The target is an ArsR family transcriptional regulator from Haloarculaceae.

Target sequence: MPKPERDTKLGQALEALSDRYRRELLLALLAENPQDDDDRDPLDIIDPPEEPEVLETELFHKHLPKLEQMGYIEWDRDTGQIATGPNWEDIAPVIELIANHRGELPDGWV

Starting binder sequence: SRPMRELLENLRELYRFGEALVRIAARVKGFSREEYQELRQEFRRAFPAFARRKIRELEEELRRQ

The two are predicted to dock like this:
């Protein structure tokens, strides 16, 4: 029988991991103490490129809304800070695998 | 088109990345051969559905241009 809940979670994980900046954001949230709900500034996580205004626009209008919609982060629009969200545990094991096995993954994705 | 070619290349690389994660997860968790093949099959079922959705989304975006 199909498992629609699992298929939906796999599809959301693929969407989250398909972009380098979203991977960097999720990896940084893993590095926090998991017992703490410390907020992070996404602009401190990602080194700005030559045009930081372009990165900021994509971050706040594309990447953070996607991660929030999937429930992987909570995003405070007043402070601009992020923390792990209600569905964080659905993706955290994958993020841990990535963080702990970077040398075994294809170049350019971690 | 160039945007479609770029999407297809990115999907191919994401697939390779996902296959690597499946192998690593199976090794770390000590999966039997059957458990590994089950996990690998779940990924292989989910990925085409994801890829078709991304392609359809890009086709719709290009049509609105």

All structures and outcomes here are computed predictions, and none comes from an experiment.

What happens with F to S at position 43, in the binder's second helix, where the phenylalanine only grazes the target's L10 and L14?

Result: The modelled interaction gets much weaker than with the starting design, which remains the running best. The mutant cannot be placed reliably on the target. Despite its light contact, the ring may support the binder's own hydrophobic core in a way that small, polar serine cannot.

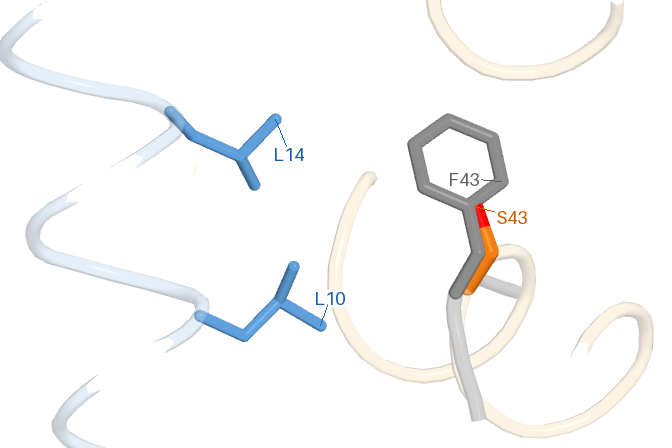
F to S at position 43 near the target's L10 and L14, with the old side chain gray, the new one orange and target residues blue. In every panel, a dashed line is a polar contact in that particular model; the text goes by what most predictions agree on, which may be fewer bonds.

In the first helix, A25 just reaches the target's L97. What does A to W at position 25 do?

Result: It is predicted to be neutral and is not kept. Tryptophan lies against the target's P93, V94 and L97, so there appears to be room for it, but the added contact brings no evident gain.

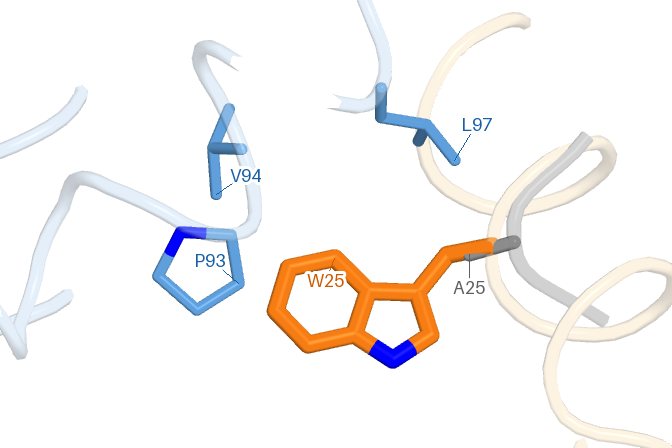
A to W at position 25, with the target's P93, V94 and L97.

The binder's L14, also in the first helix, rests against the target's S18 and W109. How does L to E at position 14 fare?

Result: This mutant comes out far behind in the prediction, with no dependable binding arrangement. A likely cause is the cost of burying a charged carboxylate where leucine met an aromatic ring.

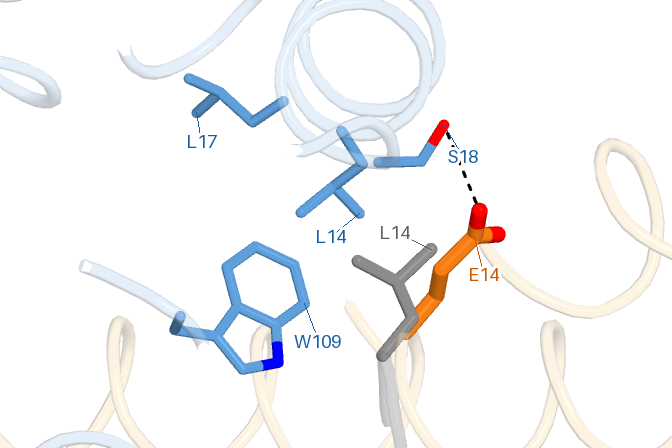
L to E at position 14, with the target's L14, L17, S18 and W109.

What about F to R at position 47, where the second helix contacts the target's L14?

Result: The substitution is expected to reduce affinity sharply, and the binder's placement becomes uncertain. Arginine's charged tip is probably a poor partner for a nonpolar leucine surface.

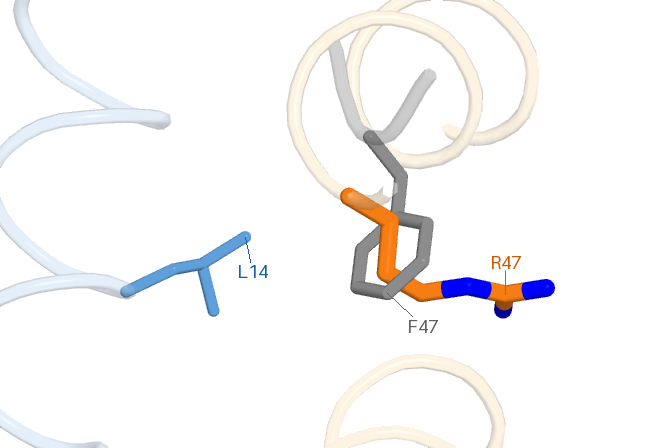
F to R at position 47, beside the target's L14.

L21 in the binder's first helix nestles among the target's L97, I98 and L105. What follows from L to A at position 21?

Result: The modelled interaction gets weaker, and no reliable complex emerges. Alanine is presumably too short to fill the space between these hydrophobic side chains.

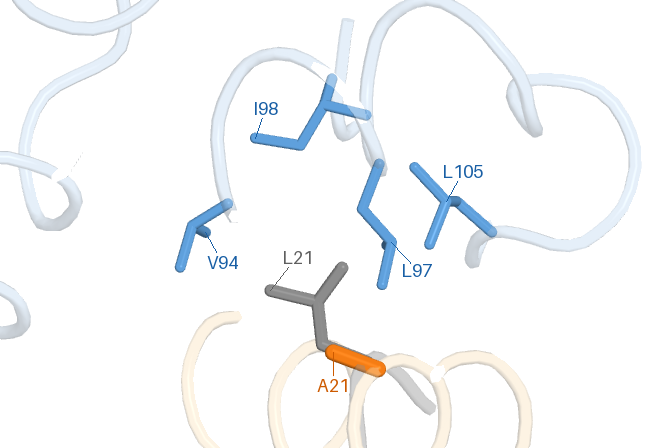
L to A at position 21, with the target's V94, L97, I98 and L105.

Returning to the binder leucine that meets the target's S18 and W109, what is the effect of L to W at position 14?

Result: It is predicted to be deleterious, though less so than glutamate. Tryptophan touches the target's L14, L17 and W109, while the binder's F47 loses its packing against the target's L14. The site seems to favor a hydrophobic side chain small enough to leave its neighbors undisturbed.

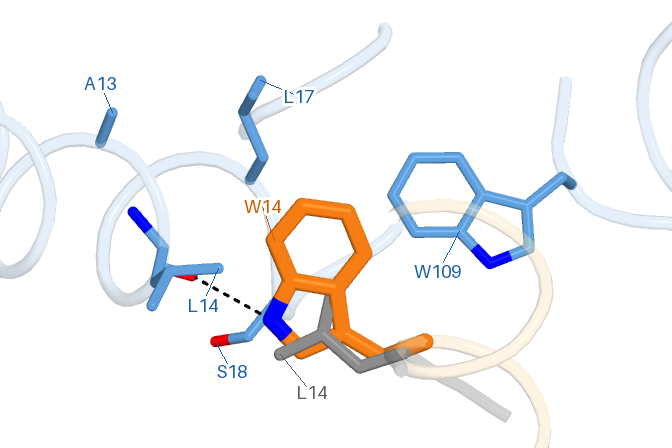
L to W at position 14, with the target's A13, L14, L17, S18 and W109.

How does F to W at position 43 compare, replacing the ring that brushes the target's L10 and L14?

Result: The mutant falls behind the running best in the prediction. Tryptophan settles against the target's L14, but the binder's F47 loses its packing there, as does its E42 against the target's R6. With serine also unfavorable, phenylalanine may be about the size this spot accommodates.

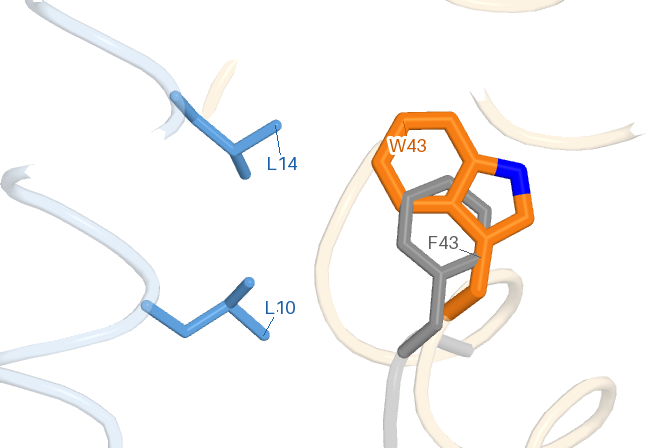
F to W at position 43, with the target's L10 and L14.

A20, in the first helix, lightly contacts the target's E104, L105 and P106. What comes of A to F at position 20?

Result: A large drop in affinity is expected, and the mutant has no trustworthy docked position. The helix probably passes too close to the target here to admit a ring, so light contact need not mean spare room.

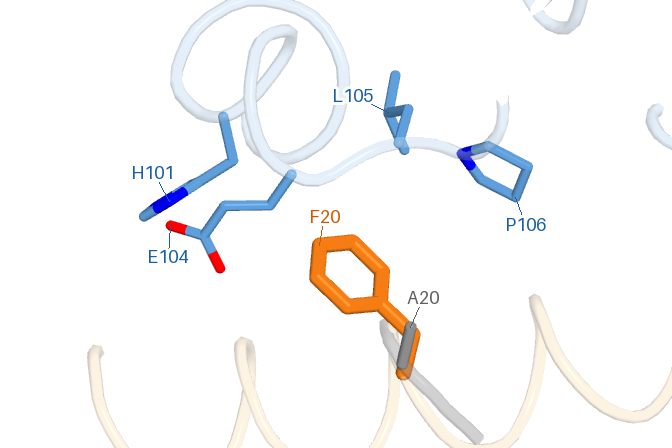
A to F at position 20, with the target's H101, E104, L105 and P106.

Farther along that helix, R27 forms a salt bridge with the target's E104. What does R to Y at position 27 bring?

Result: The modelled interaction becomes far weaker, leaving the geometry of the complex unresolved. Tyrosine has no positive charge to pair with the glutamate, which suggests that the bridge matters.

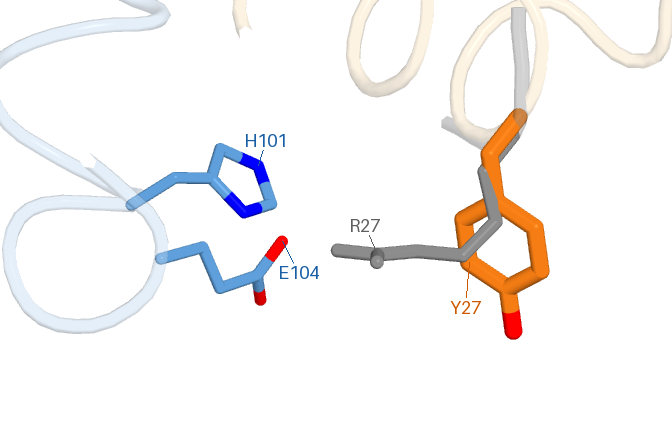
R to Y at position 27, with the target's H101 and E104.

K54, in the second helix, makes a salt bridge with the target's E15 but also sits near the target's positively charged K66. Which way does K to D at position 54 go?

Result: It is predicted to be strongly deleterious, and the mutant finds no convincing fit. Aspartate would face E15 with a like charge, which probably outweighs any attraction to K66. The starting design is still the running best.

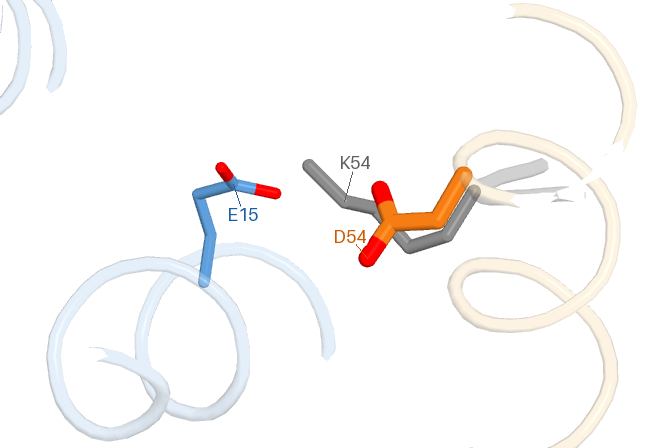
K to D at position 54, overlaid on the earlier design's pose, with the target's E15.

R16, in the first helix, leans on P106 in a target loop. What happens with R to E at position 16?

Result: The mutant comes out ahead in the prediction and becomes the running best. Glutamate only skims P106, so the contacts do not explain the gain. Removing a positive charge may help, since this stretch of the target is acidic and the binder is rich in arginine.

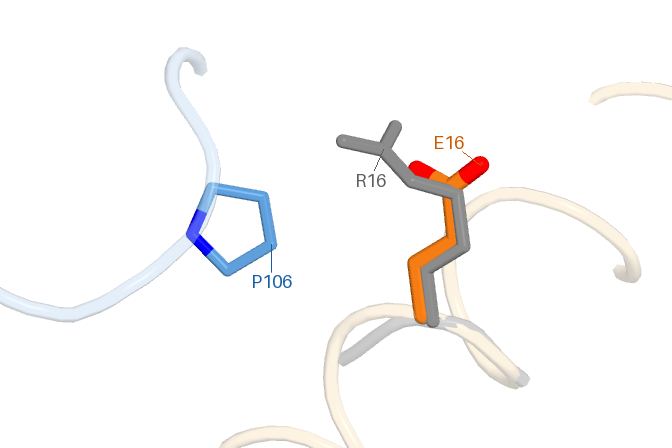
R to E at position 16, beside the target's P106.

With E16 carried forward, what is the effect of F to L at position 17, where the binder's ring meets the target's I98, L105 and W109?

Result: This substitution is expected to enhance affinity and joins the running best. Leucine keeps the contacts with L105 and W109 but not I98. Elsewhere, the binder's L14 trades the target's W109 for the target's L17, its F50 gains the target's S18, and its L21 and I24 lose their packing against L105. A smaller side chain may let both helices settle differently.

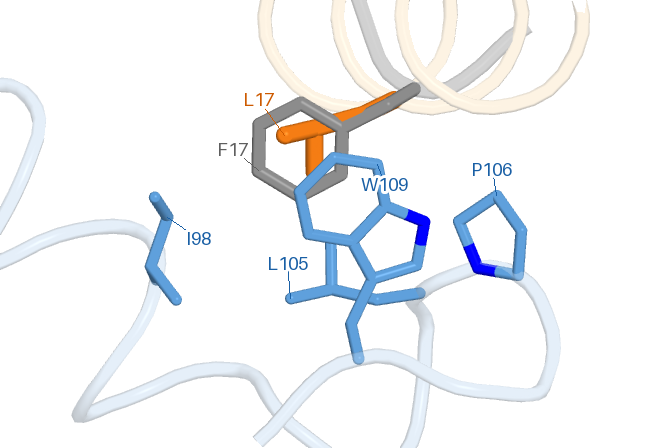
F to L at position 17, with the target's I98, L105, P106 and W109.

The binder's K54 now both lies against the target's E15 and pairs with its charge, still near the target's K66. How does K to R at position 54 fare?

Result: The modelled interaction weakens, so lysine stays. Arginine hardly contacts E15, the salt bridge is gone, and the binder's F50 loses the target's S18. Taken with the aspartate mutant, this suggests that the position depends on side-chain shape as well as positive charge.

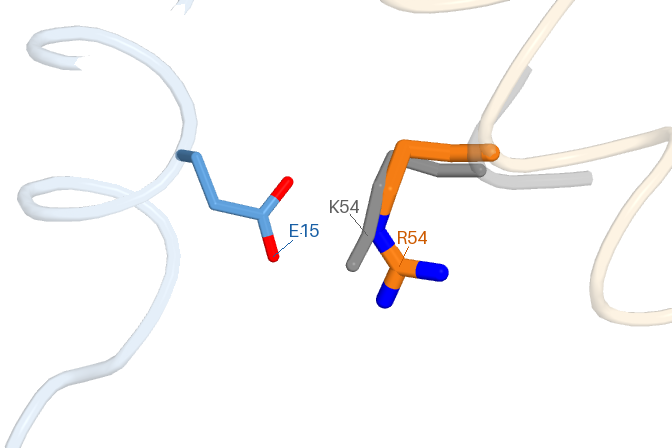
K to R at position 54, beside the target's E15.

What about L to A at position 17, where the binder's leucine touches the target's L105 and W109?

Result: The modelled interaction gets much stronger, making this mutant the running best. Alanine sits against the target's P106 and W109, and the binder's L21 regains L105, although its R45 comes near the like charge of the target's K3. The progression from phenylalanine through leucine to alanine suggests that less bulk lets the target's loop fit more snugly against the helix.

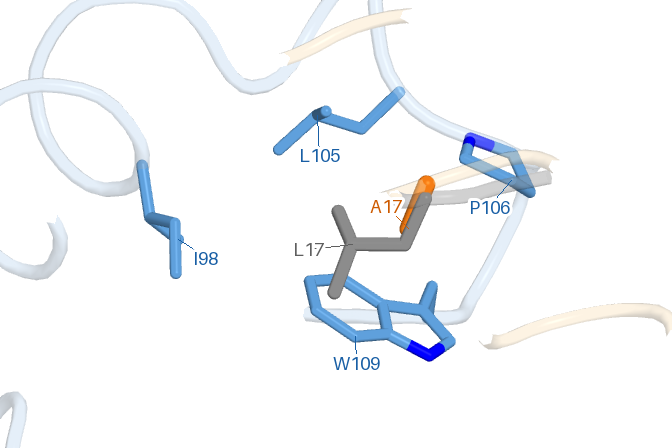
L to A at position 17, with the target's I98, L105, P106 and W109.

In the running best, F47 makes only slight contact with the target's L14. What does F to Y at position 47 do?

Result: The two designs come out about level in the prediction, and phenylalanine is retained. Tyrosine touches L14 just as lightly, and the binder's R45 is no longer close to the target's K3. An added hydroxyl seems tolerable where arginine was not, perhaps because the uncharged ring is preserved.

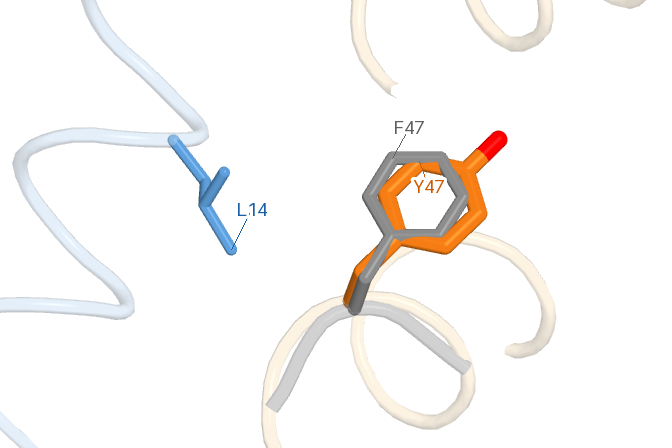
F to Y at position 47, beside the target's L14.

The binder's E16 has only a glancing contact with the target's P106. How does E to M at position 16 compare?

Result: The substitution is predicted to be neutral, so glutamate remains. Methionine restores fuller contact with P106, and the binder's R45 again parts from the target's K3. Since an uncharged residue does about as well as glutamate, the earlier gain more likely came from removing arginine than from adding a negative charge.

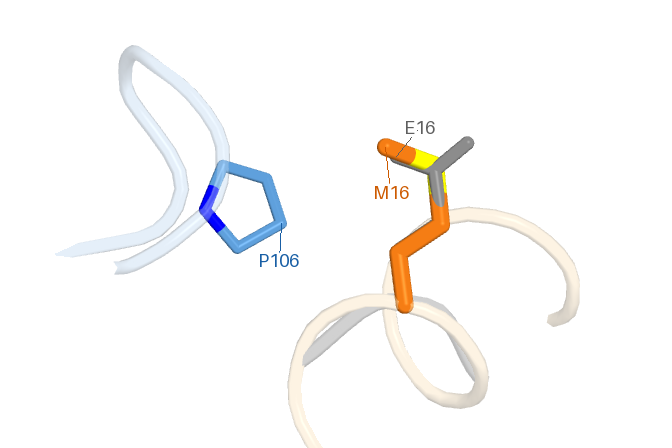
E to M at position 16, beside the target's P106.

The best design overall carries R to E at position 16 and F to A at position 17. It comes out far ahead of the starting design in the prediction, and its interface is modelled with confidence.

Best binder sequence: SRPMRELLENLRELYEAGEALVRIAARVKGFSREEYQELRQEFRRAFPAFARRKIRELEEELRRQ

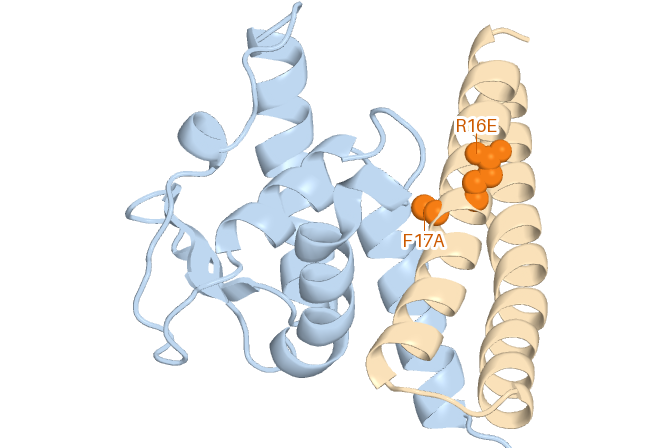
The whole final complex, with the target pale blue, the binder pale orange and the substituted side chains at positions 16 and 17 as orange spheres.

What does this target want from a binder?

The predictions favor a hydrophobic center flanked by salt bridges. On the binder's first helix, that means medium-sized nonpolar side chains: L14 against the target's L14, L17 and S18, and L21 against its L97, I98 and L105. Alanine is favored at positions 17 and 20, beside the target's loop. The binder's I24 lies against the target's H101 and E104, while its R27 hydrogen-bonds to the former and forms a salt bridge with the latter. Position 16 does about equally well with glutamate or methionine.

On the second helix, the predictions favor phenylalanine at 43, phenylalanine or tyrosine at 47, and lysine at 54 to pair with the target's E15. The binder's E42 and R53 form salt bridges with the target's R6 and E15 respectively, its A46 meets the target's L10, and its F50 covers the target's L14, E15 and S18, though no mutant tests these four positions or I24.

The predictions argue against charge at 14 or 47, tryptophan at 14 or 43, bulk at 17 or 20, very small side chains at 21 or 43, arginine at 16, and substitutions that break the salt bridges at 27 and 54.